# Substitutions in a nanobody against a Vibrionaceae uS5 acetyltransferase

## Target and starting interface

The target was [ribosomal protein uS5]-alanine N-acetyltransferase from Vibrionaceae. Its site combined a helical face bearing arginine, glutamine and leucine side chains with neighboring strands and loops. The binder was a 121-residue nanobody (VHH). Every structure and outcome described here was computed, and none was measured.

Target sequence: MFHSIMQRSSTLKVDGLTVRLVTNKDARQIASYYQRNKQFLQPWEPLRDPAFFTVEGWERRLTQLAELHKHRLAYYFVIFMEGSEEVCGVINFSNLVRHPFYACHVGYSLDEKCQGKGIMRRALNAAIRWMFDVQQFHRVMAAYIPRNKRSAAVLKSAGFEQEGVAREYLLINGRWEDHILTARINPDWSQPSQ

Starting nanobody: EVQLVESGGGLVQAGGFLRLSCELRGSTSSNYIMAWFRQAPGKEREFVAGMLSGGSPLEFVKGRFTISRDNAKSTVYLQMSSLKPEDTAIYFCARLPGPGGFLLSDNVDYWGRGTQVTVSS

Modelled complex:
């Protein structure tokens, strides 16, 4: 049995996976990930500017993400399968609010060819543990479109519980889509030291 | 249509204070993020501060700037204190998609025209 290691570093080794924060060197791999998965992800994600699918666009985004990481305003992870240099998935934490909420939102996606192998469940658990243990968050929130059964299954398997329905939550492909709101609570939370 | 109108910029001495305002006009959505970006000459626009749904502020410049909102007036404020010459820039109000949105310039749905802030030494 492989193990989950709770490390203070942002590189997480998890049962055949590496999950780590993006760096400026990742532009090609991330652009390629989104290029390969454009059709697969389109039904579930907001419309993207064409630059989102280019290496140059990701170079600019990664520069901005580096500043957000530095100021603890967001954390963007990439997932690699052991032995591969291809990004096979992404996990991002945004809308970070500390005292008195200590909560954030998580978004994620996985390469179409990597579906059905428990990869996102394992990667998401590791990244959330890092948010709980290193970043001292109490709650991680996620939302999904009700008909998105893959996302529903991933969140359930990762210990998220439904908290409600947000009507007409996000504009996706020209439609205001309802979302199921879920959260995962940190049972071990303690007040952060100064 | 959706319009963002900034005001409050100007010339100020180092160490001084300014309060920038941004009024959101024409919006029918209540699910968005309001943010301030700035652009110094020859540089890319960079995130300064943002306000999420639910009113919690995000601060980029440690301890010197704060963001607040007056929902009744559909207005967002950037309170700038202890200003330094390196804060000299055009400050842009921006609106971004709501929850799960990234605070990145290429995610901005609507930009204001910008207001000049000049901090003299």

Residues are numbered sequentially along each chain, not by an antibody scheme. At the start, the binder's CDR3 reached from target Y169 across the strand residues Y76, N92 and S94 to the helix carrying R61 and Q64. CDR2 met target N95 and V97, while framework F47 and F60 lay against target L68, H71 and L73. Each step modified the current lead, the best design up to that point, and was compared with it.

## Step 1: S105H

Binder S105, in CDR3, hydrogen-bonded to target Q64, with both backbone and side-chain interactions. Replacing it with histidine was predicted to impair binding severely. The variant had no reliable placement on the target, possibly because a bulky ring could not reproduce the geometry of the short hydroxyl.

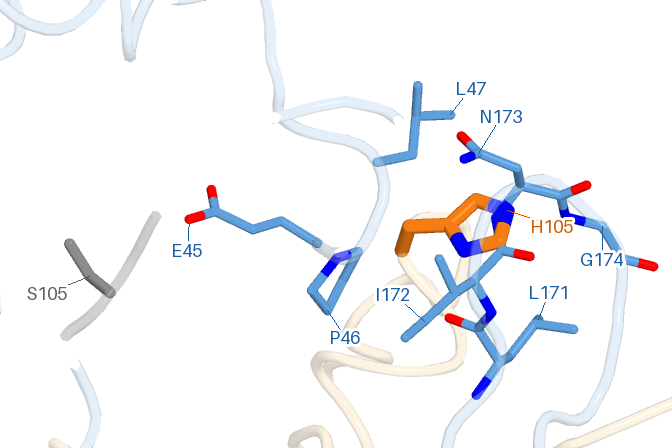
S105H is overlaid on the earlier pose near target E45, P46 and L171, with the old side chain gray, the new one orange and target residues blue. Only one of the repeated predictions is pictured each time, with dashes for its possible hydrogen bonds; only those that persist from model to model count as bonds in the text.

## Step 2: S105N

The same serine, the partner of target Q64, was changed to asparagine. By the model, this variant was far less likely to bind, and its pose was uncertain. Asparagine can also form hydrogen bonds, so polarity alone appeared insufficient here.

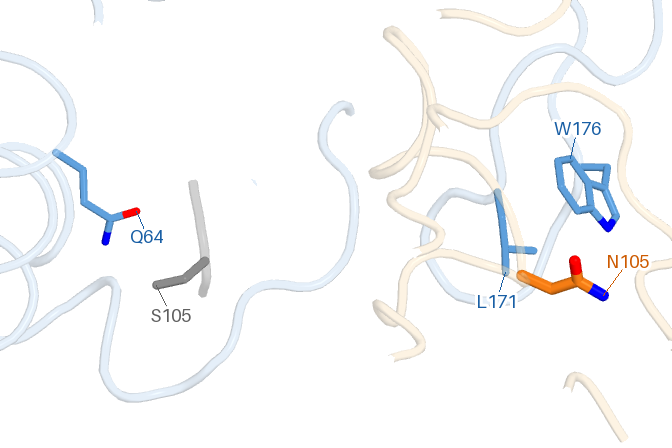
S105N is overlaid on the earlier pose with target Q64, L171 and W176.

## Step 3: P99L

Binder P99, in CDR3, rested against target Y169. Leucine left predicted binding essentially unchanged and was not adopted. It kept the Y169 contact and reached target H105, while framework E44 met target R60. This position seemed to accept either nonpolar residue, with no net benefit from the added contacts.

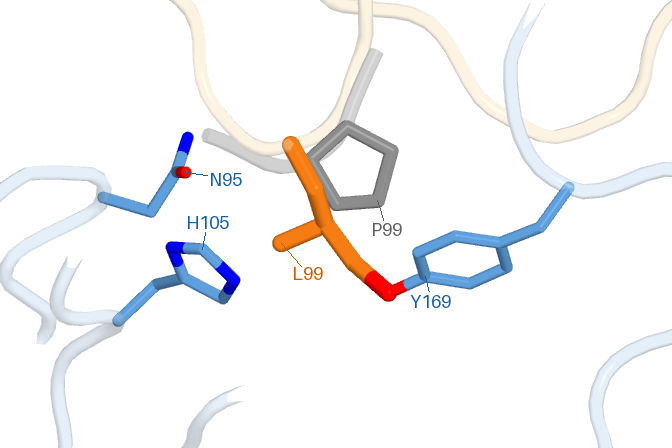
P99L is shown with target N95, H105 and Y169.

## Step 4: L52T+L103D+L104G

Three binder leucines were replaced together: L52 in CDR2 had touched target N95, and in CDR3, L103 had touched L68 and L104 had lain along R61, Q64 and L65. The combination was computed to be highly unfavorable, and no dependable complex emerged. Removing so much nonpolar surface was a plausible cause, although the individual effects could not be separated.

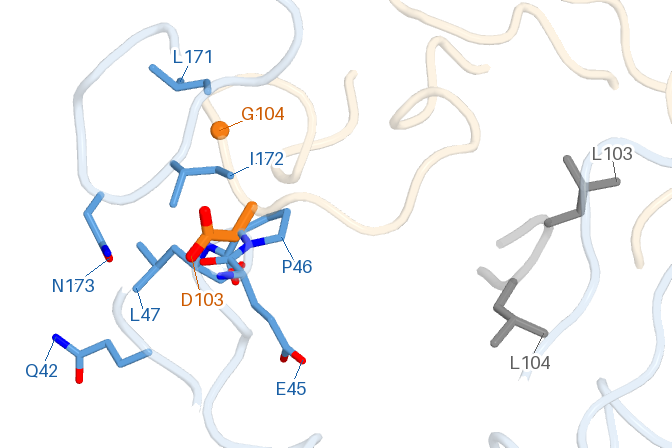
L103D and L104G are overlaid on the earlier pose near target E45, L47 and L171.

## Step 5: L52V

Binder L52, which packed against target N95, was shortened to valine. This was predicted to weaken binding. Valine contacted target V97 instead of N95; binder S56 lost V97, and binder F60 gained target E67. Leucine's longer reach probably suited the gap between CDR2 and N95 better.

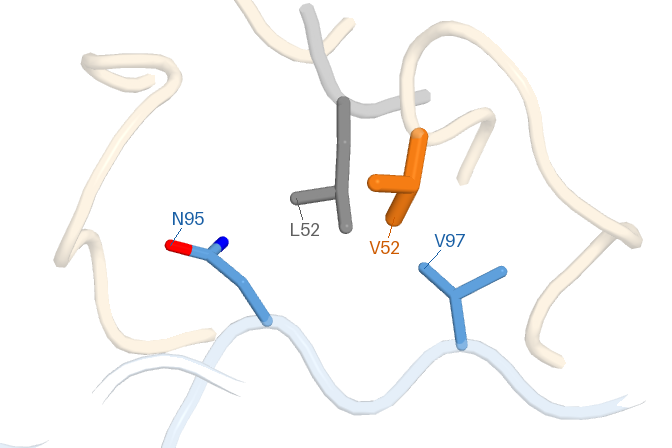
L52V is shown with target N95 and V97.

## Step 6: S105G

Glycine removed the side chain of binder S105, which had hydrogen-bonded to target Q64. A sharp weakening of binding was predicted, with no well-defined pose. Bulk could not explain this case. Together with the histidine and asparagine results, it suggested a need for serine's small, precisely placed hydroxyl.

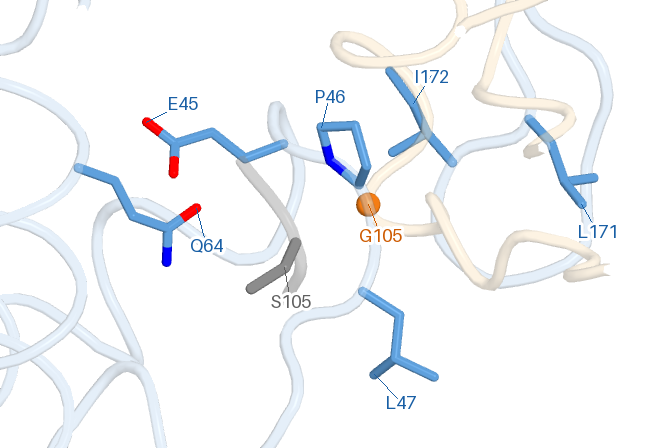
S105G is overlaid on the earlier pose near target Q64, L171 and I172.

## Step 7: G101L+L103V+D106N

In the binder's CDR3, G101 had grazed target S94 and N95, L103 had contacted L68, and D106 had formed a salt bridge with R61. Changing all three made binding much less likely, by the model, and left the placement unresolved. Crowding at position 101, shorter reach at 103 or the lost charge at 106 could each have contributed.

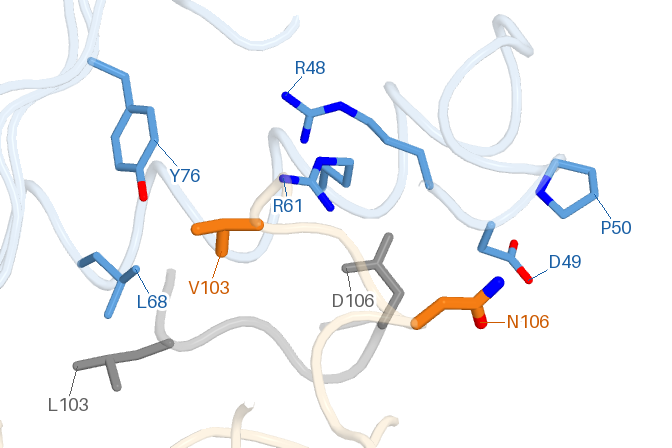
L103V and D106N are overlaid on the earlier pose with target R61, L68 and Y76.

## Step 8: I33M+S105D+D106K

Binder I33, in CDR1, had only brushed target N95, whereas S105 and D106 engaged target Q64 and R61. The triple substitution was predicted to impair binding greatly, and gave no trustworthy pose. It removed the sensitive serine and put a positive charge where an arginine's partner had been; either might have sufficed.

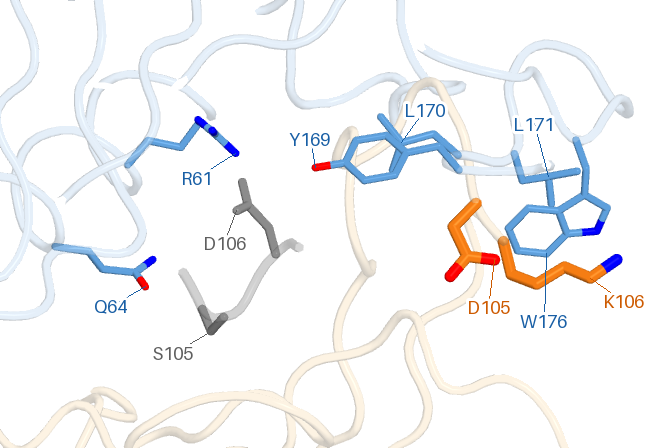
S105D and D106K are overlaid on the earlier pose with target R61, Q64 and Y169.

## Step 9: S56D+F102Y+S105R

Binder S56 in CDR2 had touched target V97, F102 in CDR3 had packed against Y76, N92 and S94, and S105 had bonded to Q64. These changes were computed to be strongly unfavorable, with no settled binding arrangement. Losing S105 could account for that, so little could be inferred about the other two substitutions. The starting design remained the current lead.

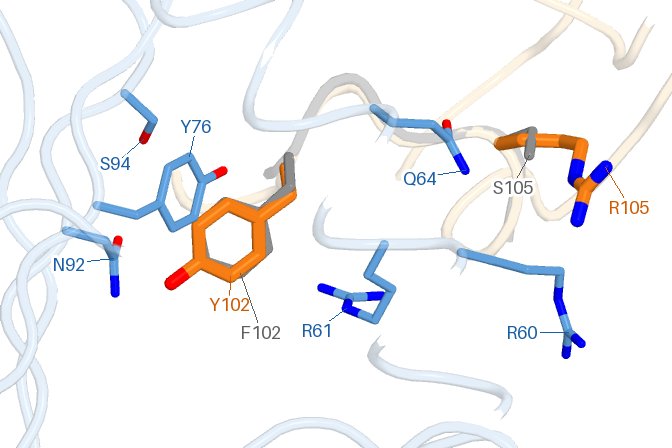
F102Y and S105R are overlaid on the earlier pose with target Q64, Y76, N92 and S94.

## Step 10: F102M

Binder F102, set against target Y76, N92 and S94, was changed to methionine. The substitution was predicted to improve binding, and the variant became the current lead. Methionine retained all three contacts. New backbone hydrogen bonds linked binder G100 to target S94 and binder G101 to N95, and framework E44 reached target R60. A slimmer nonpolar side chain may have let the loop settle closer to the strand.

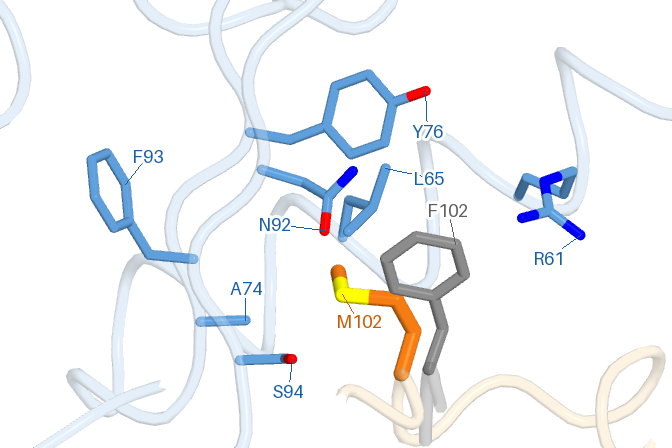
F102M is shown with target Y76, N92 and S94.

## Step 11: G100S+M102S+L103V

Binder G100 had made backbone hydrogen bonds to target S94 and N95, M102 had occupied the patch by Y76, and L103 had met L68. Replacing them was predicted to weaken binding drastically, and the variant could not be placed with confidence. Smaller side chains at 102 and 103 may have left the interface underfilled, but no single cause was isolated.

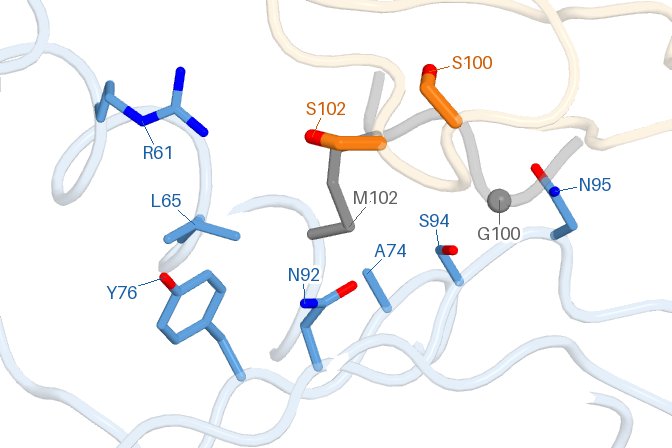
M102S and G100S are shown with target Y76, N92, S94 and N95.

## Step 12: G100V

Valine replaced binder G100, whose backbone bonded to target S94 and N95. The model rated the variant more likely to bind, and it became the current lead. Valine gave up those hydrogen bonds and packed against target N95 and H105, while binder D106 lost its packing against R61. Filling the space beside the target histidine apparently outweighed these losses.

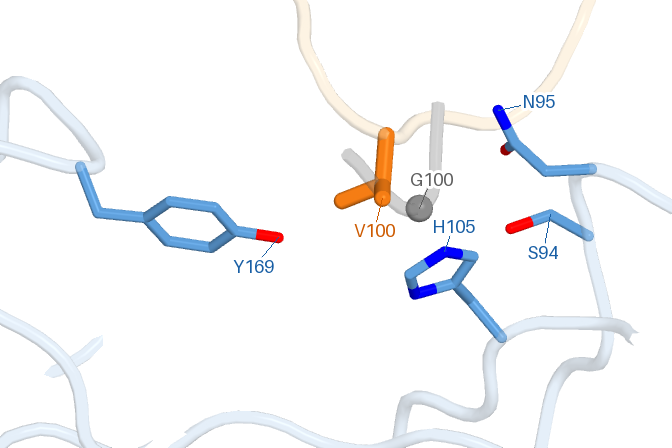
G100V is shown with target S94, N95, H105 and Y169.

## Step 13: L52P

Binder L52, still against target N95, was changed to proline. The computed effect was very unfavorable, and the substitution was discarded. Proline made no persistent target contact, although binder D106 packed against R61 again. Like valine, it probably lacked the reach to meet N95, and its rigid backbone may also have distorted CDR2.

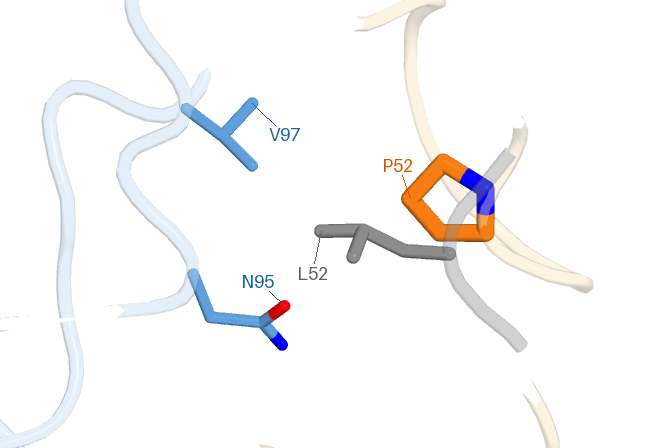
L52P is shown with target N95 and V97.

## Step 14: S56F

Binder S56, which had contacted target V97, was enlarged to phenylalanine. Stronger binding was predicted, and the substitution was carried forward. The ring kept V97 and added target F101, and binder D106 regained its packing against R61. An aromatic side chain probably covered this nonpolar loop better than serine could.

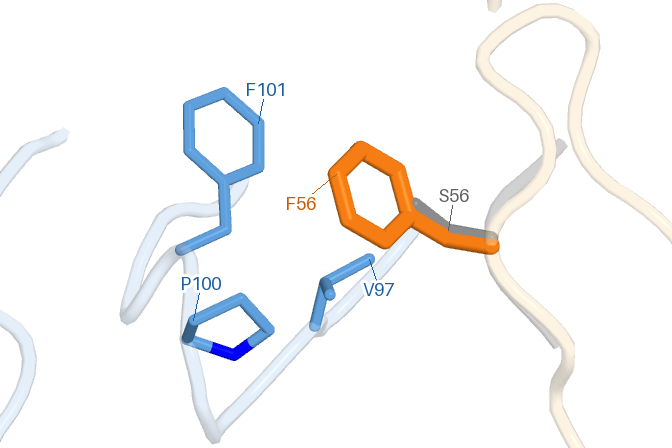
S56F is shown with target V97, P100 and F101.

## Step 15: G54N+M102L+N107D

Binder G54 in CDR2 had no consistent target contact, M102 now touched target N92 and S94, and N107 in CDR3 only skimmed R61. Together the substitutions were predicted to improve binding, and all were kept. Binder N54 lightly touched target F101, L102 contacted Y76 as well as N92 and S94, and D107 formed a salt bridge with R61. Binder D106 switched from R61 to a salt bridge with R60, L104 packed against R61, and P99 gained a backbone hydrogen bond to N95. Pairing each arginine with an aspartate was a plausible benefit, but no one substitution could be credited.

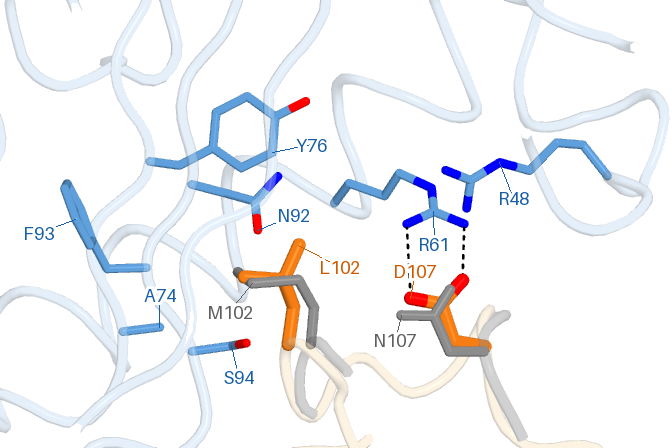
M102L and N107D are shown with target R61, Y76, N92 and S94.

## Final design

The best design carried G54N+S56F+G100V+F102L+N107D relative to the start. It was far more likely to bind, by the model, and its interface was predicted with confidence.

Final nanobody: EVQLVESGGGLVQAGGFLRLSCELRGSTSSNYIMAWFRQAPGKEREFVAGMLSNGFPLEFVKGRFTISRDNAKSTVYLQMSSLKPEDTAIYFCARLPGPVGLLLSDDVDYWGRGTQVTVSS

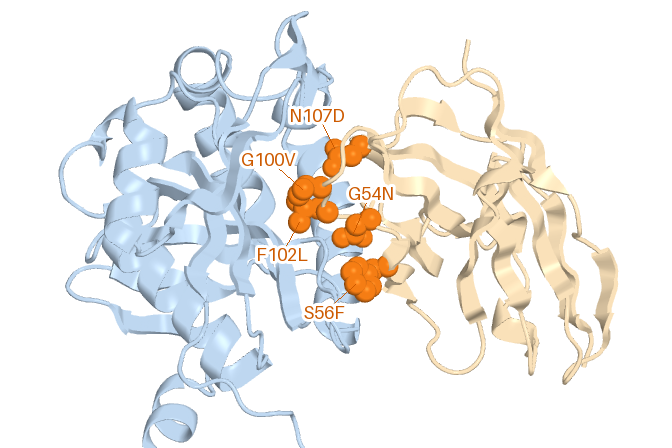
The final complex is shown with the target pale blue, the binder pale orange and side chains that differ from the start as orange spheres.

## What the predictions favor

CDR3 carried most of the modelled interface. The predictions favored serine at binder position 105 for target Q64, valine at 100 against target H105, and a nonaromatic hydrophobic residue, methionine or leucine, at 102 against Y76, N92 and S94. The best design also placed L104 along the helix, aspartates at 106 and 107 opposite R60 and R61, and the backbone of P99 and G101 against N95, although these features were not shown individually to be necessary.

In CDR2, the predictions favored leucine at 52 for target N95 and phenylalanine at 56 for V97, P100 and F101. Framework F47 and F60, never varied, covered the patch around target L68, H71 and L73.

The clearest changes to avoid were replacing binder S105 and shortening L52. Combinations that shrank L103 or L104, or removed the negative charge of D106, were also computed to be strongly unfavorable, though the responsible substitutions remained uncertain.